# Fitting a minibinder to a TetR family regulator

The binder covers a helical surface of its target, a TetR family transcriptional regulator, where aromatic and aliphatic side chains lie among charged and polar ones. It is a 70-residue minibinder that meets this surface with two helices. All structures here are computer models, and all binding effects are predicted from them rather than measured.

Target sequence: MSLMKQYADDTADFKLRAIETAWITDDLERALALSELFEDCGNAASVYRSPAEVAALFVHTVVETFSAEWMSQRRATA

Starting binder: MSEKELEKYEKEKKEIKEEMGKLLEKIAIINIKAAKGELDAAEGKKESIKKMLEVSKLLRQLGEVDLKMQ

Predicted structure:
């Protein structure tokens, strides 16, 4: 079983939190929530991943989910 | 949308994601150093949040590119 598969098994919570973060309007509050989420994702990614690999996992898992929710909000308010 | 326009937007998204990855890598390094006591935890948190603000701006830009591609 790959480390990527172990991370994927834990991703439902991270994706939900990414969605919630997309609704935060205050820039500082959103950055604080993203920072906590990034720390939690890094902790879940295991001890043998480099900083670059942790960053890539976050982009793959969280940023894509955030972007999709942000776009959905734009469609709903137009 | 033409093949050229699609290539343009995909390139822009890739560049935004690459920049976010670089910022997040720096945040990960700061967090590791703070956890080891190699830099002050409060200063590390301050620098991490500054960089996460930049990530948040790039997230907005990424969403704007995605809207153009619809």
């Amino acid at each position: 079983m790959s480390l990527m598969k172990q991370y994927a098994d834990d991703t439902a919570d991270f994706k939900l939190r990414a969605i919630e973060t997309a609704w935060i309007t205050d820039d500082l509050e959103r950055a604080l929530a993203l920072s906590e989420l990034f720390e939690d994702c890094g902790n879940a990614a295991s001890v043998y991943r480099s900083p670059a690999e942790v960053a890539a996992l976050f982009v793959h898992t969280v940023v894509e989910t955030f972007s999709a929710e942000w776009m959905s909000q734009r469609r709903a308010t137009a | 949308m033409s093949e050229k326009e699609l290539e343009k937007y995909e390139k822009e998204k890739k560049e935004i994601k690459e920049e976010m990855g670089k910022l997040l890598e720096k945040i990960a390094i700061i967090n590791i150093k703070a956890a080891k006591g190699e830099l002050d935890a409060a200063e590390g948190k301050k620098e991490s949040i500054k960089k996460m603000l930049e990530v948040s701006k790039l997230l907005r830009q990424l969403g704007e590119v995605d809207l153009k591609m619809q």

Each candidate makes swaps in the reference, the best binder so far, and is compared with it. The starting binder is the first reference.

## Candidate 1

Does Leu24Glu + Ile29Gln make a better, worse or equivalent binder?

A far worse one, by prediction. In the reference, binder Leu24 nestles against target Phe38, Ala55 and Phe58, while binder Ile29 touches target Pro51. The candidate has no reliable bound model. Burying a charge in that nonpolar patch is a plausible cause, though both swaps may contribute.

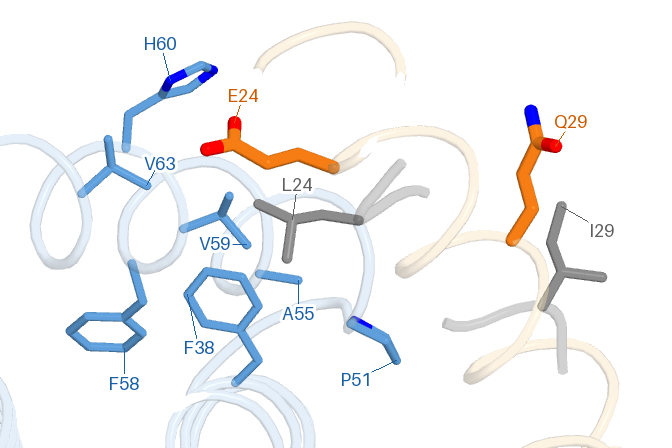
Leu24Glu + Ile29Gln, with old side chains gray, new ones orange and target residues, including Phe38, Pro51 and Phe58, blue. These views use one predicted model apiece and draw its polar contacts as dashes; some don't hold up in repeat predictions, and the text doesn't count them.

## Candidate 2

Is predicted binding up, down or flat after Leu59Gly + Leu67Phe?

Sharply down. Binder Leu59 normally meets target Leu34, Val63 and Phe66, and binder Leu67 meets target Trp70, Met71 and Arg74. The candidate cannot be placed with confidence. Glycine removes a hydrophobic side chain and may loosen the helix, but the phenylalanine's share is unknown.

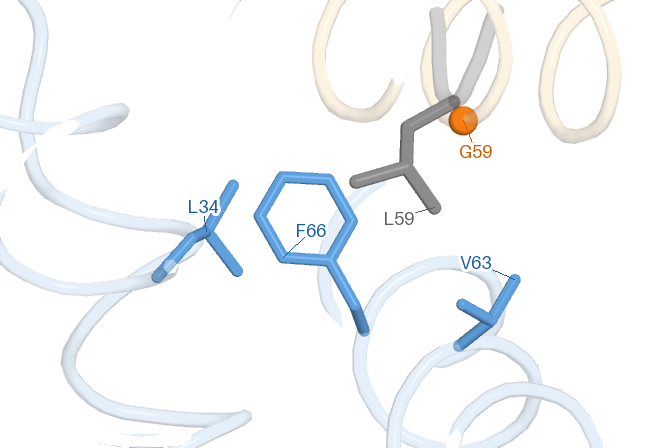
Leu59Gly laid onto the reference pose, beside target Leu34, Val63 and Phe66.

## Candidate 3

Is the interaction likely to be reinforced by Ala28Ile + Leu67Gln?

No, it is predicted to be undermined. Binder Ile28 keeps target Phe38 and Pro51 and adds Val54. Binder Gln67 hydrogen-bonds to target Arg74 but gives up Trp70 and Met71, and binder Lys45 loses its salt bridge to target Glu39. Position 67 may prefer a nonpolar side chain.

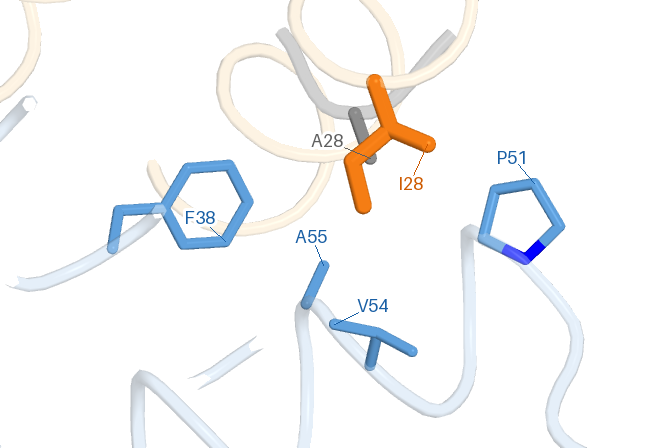
Ala28Ile beside target Phe38, Pro51, Val54 and Ala55.

## Candidate 4

If the binder carried Ala28Ile + Ser56Tyr, would binding get stronger?

No, it is predicted to weaken greatly. In the reference, binder Ala28 touches target Phe38 and Pro51, and binder Ser56 hydrogen-bonds to target Arg30. Tyrosine may be too bulky at 56, but no dependable complex emerges to show it.

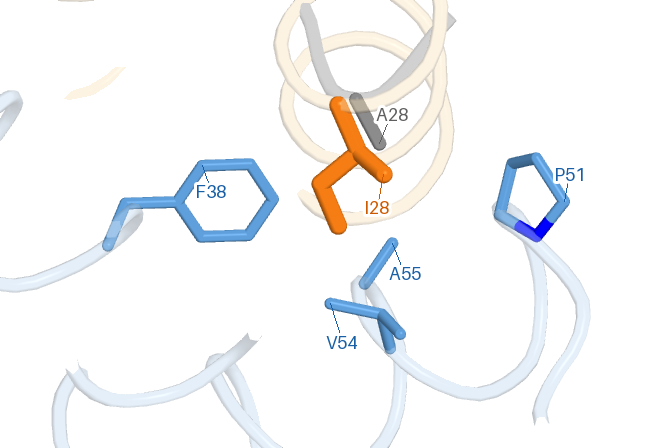
Ala28Ile laid onto the reference pose, near target Phe38, Pro51 and Val54.

## Candidate 5

Is Leu53Asn + Glu64Met expected to enhance or reduce affinity?

It is expected to reduce it severely. Before the swaps, binder Leu53 rests against target Asp27 and Ala31, and binder Glu64 against target Trp70. Afterward the binder's placement is uncertain. Asparagine is a poor helix former, which could matter, but the contacts do not identify a cause.

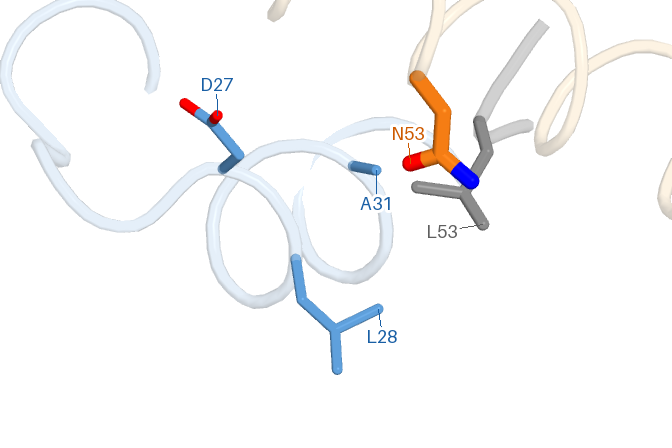
Leu53Asn beside target Asp27, Leu28 and Ala31.

## Candidate 6

How does Ser56Glu + Leu59Met rate: better binder, worse or equivalent?

Worse, as modelled. Binder Glu56 replaces serine's hydrogen bond to target Arg30 with a salt bridge and touches target Leu34, but approaches the target's like-charged Asp27. Binder Met59 keeps leucine's partners. Elsewhere, binder Lys45, Leu53 and Asp66 lose their links to target Glu39, Asp27 and Ser67, respectively. The longer side chains may disturb the overall fit.

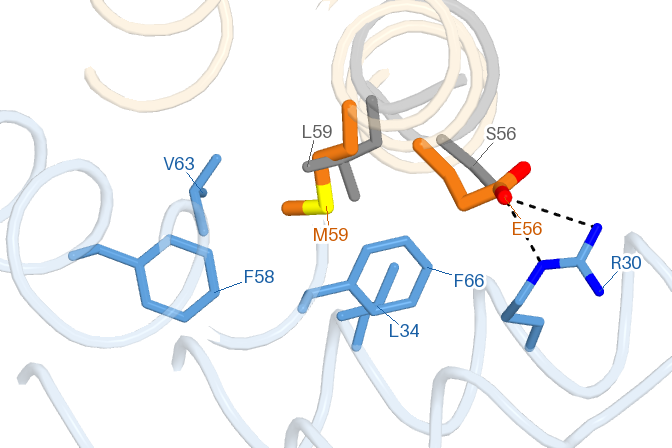
Ser56Glu + Leu59Met with target Arg30, Leu34, Val63 and Phe66.

## Candidate 7

Up, down or flat: where does Ala28His + Ser56Asp send predicted binding?

Up. Binder His28 retains alanine's contacts with target Phe38 and Pro51 and also reaches Gly42 and Val54. Binder Asp56 forms a salt bridge with target Arg30 and touches Leu34, despite the target's nearby Asp27. The bridge from binder Lys45 to target Glu39 disappears.

Fuller packing and a compact charge pair may both help, although glutamate makes the same contacts at 56 in candidate 6, so the bridge alone guarantees nothing. Both swaps enter the reference.

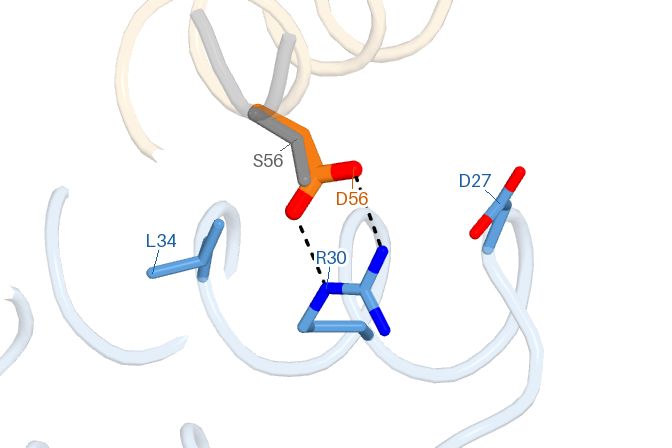
Ser56Asp beside target Asp27, Arg30 and Leu34.

## Candidate 8

Is Asp56Tyr + Arg60Met likely to reinforce the interaction?

No, it is predicted to undermine it badly. Binder Tyr56 hydrogen-bonds to target Arg30 in place of the salt bridge. Binder Met60 touches target Trp70 but cannot keep arginine's bridge to target Asp27. Binder Met52 and Leu59 also lose target Ala31 and Leu34, respectively, suggesting poorer packing as well as lost charge pairing.

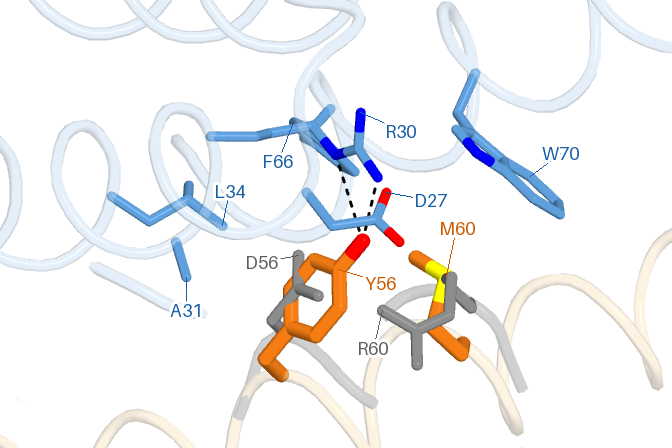
Asp56Tyr + Arg60Met with target Asp27, Arg30, Leu34 and Trp70.

## Candidate 9

Would a binder carrying Leu62Ile + Gly63His hold the target more tightly?

Yes, according to the prediction. Binder Gly63 only grazes target Ser67 and Trp70, whereas His63 settles against the tryptophan. Binder residue 62 shifts from target Ser67 to Val63. Smaller changes run both ways: binder Met20 gains target Val59, for example, while binder Lys17 loses its salt bridge to target Glu64.

Replacing glycine may fill a gap and steady the helix, though its effect is not isolated. Both swaps are carried forward.

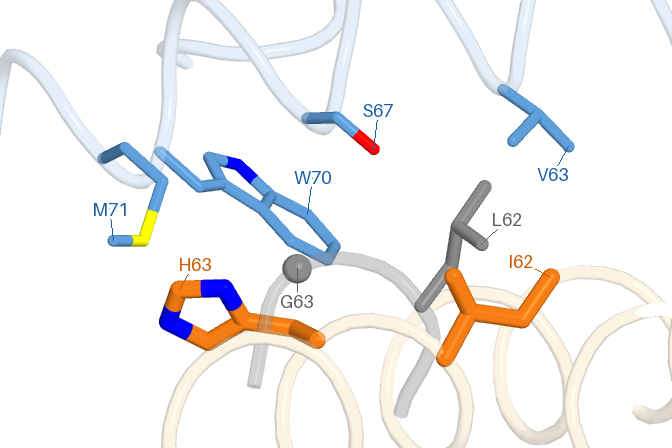
Leu62Ile + Gly63His with target Val63, Ser67, Trp70 and Met71.

## Candidate 10

Should Asn31Lys + Leu67Ile be affinity-enhancing or affinity-reducing?

It is expected to be enhancing. Binder Asn31 scarcely reaches target Glu39, but the longer, positive Lys31 forms a salt bridge with it and a hydrogen bond to target Asn43. Binder Ile67 keeps target Arg74 and leaves Met71, which binder Asp66 now touches. Binder Lys17 regains its bridge to target Glu64.

The new polar links offer a plausible explanation, but neither swap is tested alone. This candidate becomes the reference.

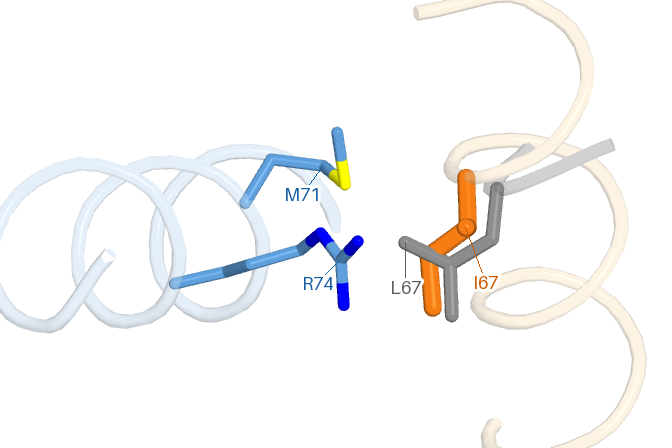
Leu67Ile beside target Met71 and Arg74.

## Candidate 11

Is the binder better, worse or equivalent with Lys31Asn + Asp56Ser?

It is predicted to be worse. Binder Asn31 loses lysine's links to target Glu39 and Asn43, and binder Ser56 offers target Arg30 a hydrogen bond instead of a salt bridge. Binder Lys17 also loses its bridge. Together, these reversions suggest that charge pairing matters here.

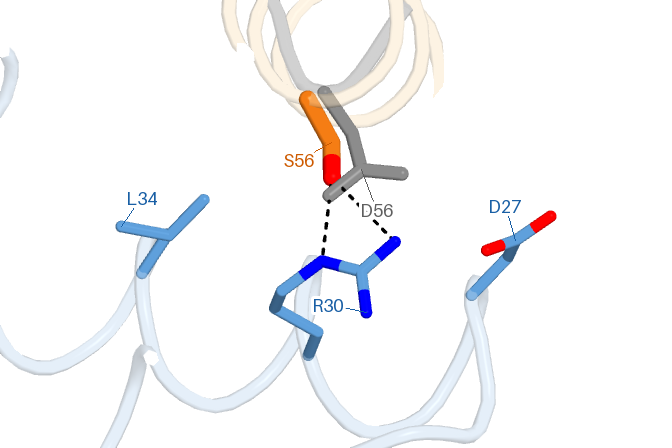
Asp56Ser beside target Asp27, Arg30 and Leu34.

## Candidate 12

Does computed binding rise, fall or stay flat after Asp56Ser + Asp66Glu?

It falls. Binder residue 56 again loses its salt bridge to target Arg30, while binder residue 66 trades contact with target Met71 for a hydrogen bond to Ser67. Asp56Ser is shared with the previous setback, which supports a role for aspartate without isolating it.

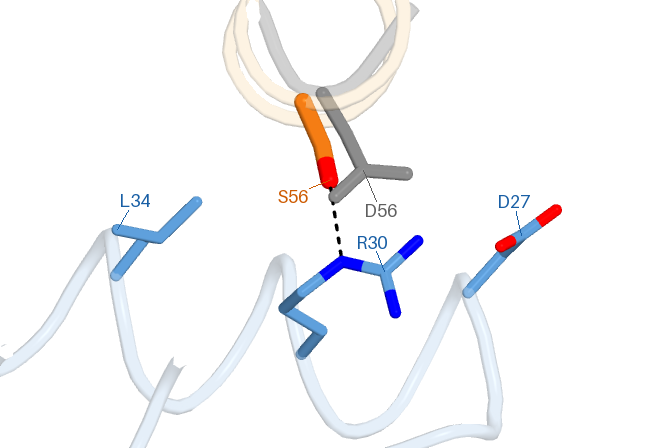
Asp56Ser with target Asp27, Arg30 and Leu34 around it.

## Candidate 13

Is the interaction likely to be strengthened by Leu24Lys + Ile32Leu?

No, the prediction is a much weaker one, with no trustworthy bound arrangement. Binder Ile32 only brushes target Pro51 in the reference, so suspicion falls on removing binder Leu24 from target Phe38, Ala55 and Phe58. Taken with candidate 1, this suggests that the patch rejects either charge.

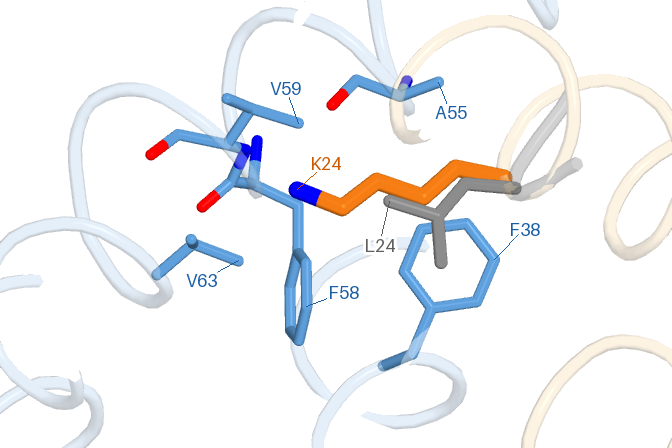
Leu24Lys laid onto the reference pose, near target Phe38, Ala55 and Phe58.

## Candidate 14

If the binder carried Met52Val + Asp56Lys, would its hold get stronger?

No, modelled binding weakens drastically, and the binder's position is unresolved. Binder Met52 normally spans target Ala31, Leu34, Ser35 and Phe38, probably too far for valine. Lysine at binder position 56 would also confront target Arg30 with a like charge where aspartate pairs with it.

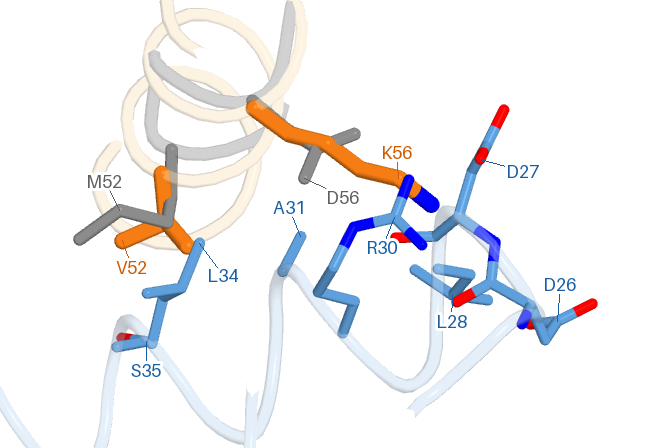
Met52Val + Asp56Lys laid onto the reference pose, near target Arg30, Ala31, Leu34 and Ser35.

## Candidate 15

Is Arg60Tyr + Gln70Met expected to raise or lower affinity?

It is expected to do neither, so the reference stays. Binder Tyr60 keeps target Trp70 and loses the salt bridge to Asp27, but replaces arginine's like-charge encounter with target Arg30 with a hydrogen bond. These effects may cancel. At the binder's tip, Met70 meets target Met71 more fully than glutamine does.

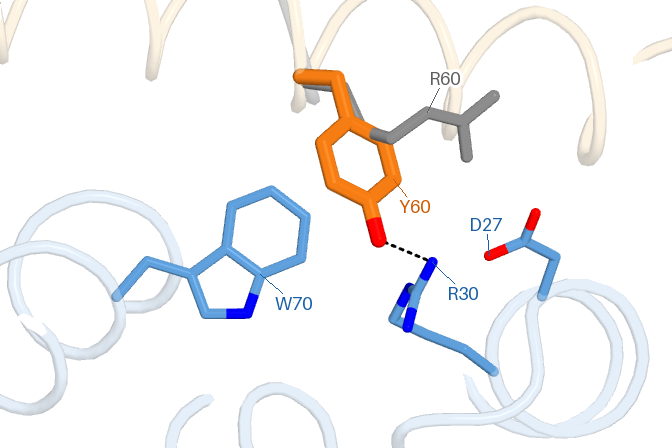
Arg60Tyr beside target Asp27, Arg30 and Trp70.

## Candidate 16

Better, worse or equivalent: what binder does Leu59Tyr + Gln70Ile give?

A much worse one, as computed. Binder Tyr59 keeps target Leu34, Val63 and Phe66 and exchanges Trp70 for Val62, while binder Ile70 reaches target Met71. Binder Met20, His28 and Asp66 lose target Val59, Val54 and Met71, respectively. The large, polar-tipped ring may fit poorly in leucine's place.

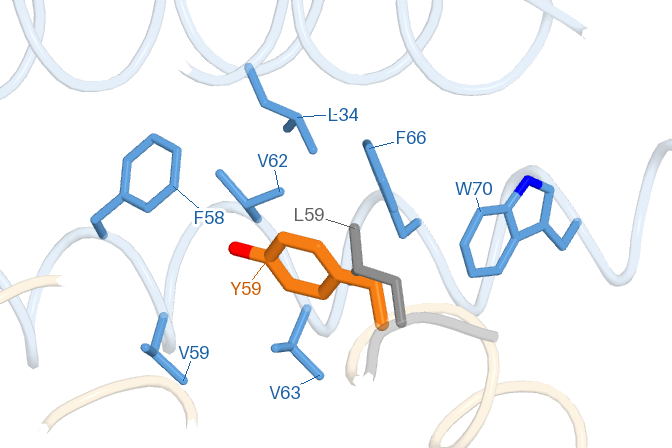
Leu59Tyr among target Leu34, Val62, Val63, Phe66 and Trp70.

## Candidate 17

After Lys17Tyr + Glu25Trp, is predicted binding up, down or flat?

Far down. Binder Tyr17 gains target Val63 but forfeits the salt bridge to target Glu64. Binder Trp25 keeps target Pro51 and loses Ala52, while binder His28 and Ile29 slip off target Val54 and Pro51, respectively. Candidate 9 improves despite losing that bridge, so aromatic bulk may be the larger problem.

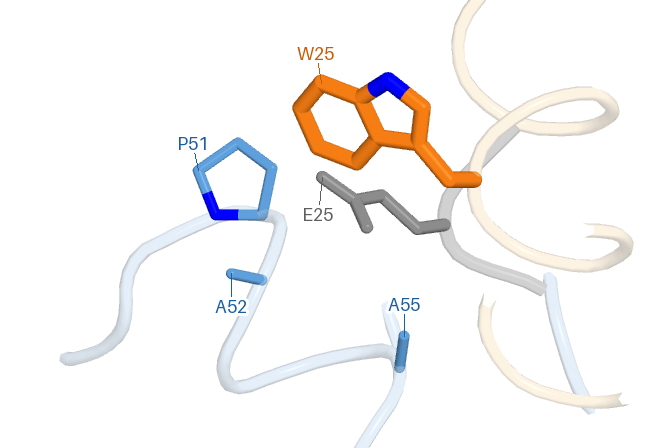
Glu25Trp beside target Pro51, Ala52 and Ala55.

## Candidate 18

Is Met20Ala + Leu53Glu likely to reinforce the interaction?

No, it is predicted to stay about as it is, and the reference is kept. Binder Ala20 loses methionine's contacts with target Val59 and Val63, and binder Glu53 only skims leucine's partners, target Leu28 and Ala31. These contacts appear dispensable, so candidate 5's decline may reflect asparagine specifically, or Glu64Met.

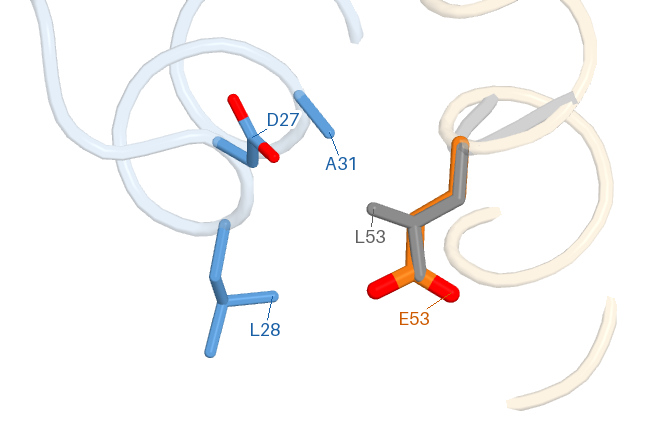
Leu53Glu beside target Asp27, Leu28 and Ala31.

## What does this target want from a binder?

Candidate 10 is the best design overall, predicted to bind far better than the start. It carries Ala28His + Asn31Lys + Ser56Asp + Leu62Ile + Gly63His + Leu67Ile.

Final binder: MSEKELEKYEKEKKEIKEEMGKLLEKIHIIKIKAAKGELDAAEGKKESIKKMLEVDKLLRQIHEVDIKMQ

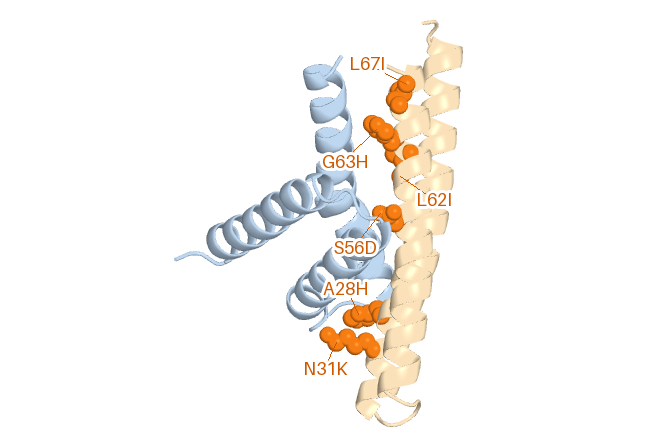
The final complex, with the target pale blue, the binder pale orange and side chains that differ from the start as orange spheres.

Because the swaps come in pairs, preferences at single positions are inferences. The predictions favor a hydrophobic center: binder Leu24 against target Phe38, Ala55 and Phe58, binder Met52 across target Leu34 and Phe38, and binder Leu59 against target Leu34, Val63 and Phe66.

Around that center, they favor histidines at binder positions 28 and 63, facing target Phe38 and Trp70, and aliphatic side chains at 62 and 67. They also favor complementary charges, with binder Lys31 at target Glu39 and the short binder Asp56 at target Arg30. Binder positions 20, 53, 60 and 70 tolerate at least some change.

They argue against a charge at binder position 24, glycine or tyrosine at 59, and tyrosine or lysine at 56. Less certainly, they also disfavor shortening 52 and placing large aromatics at 17 and 25 together.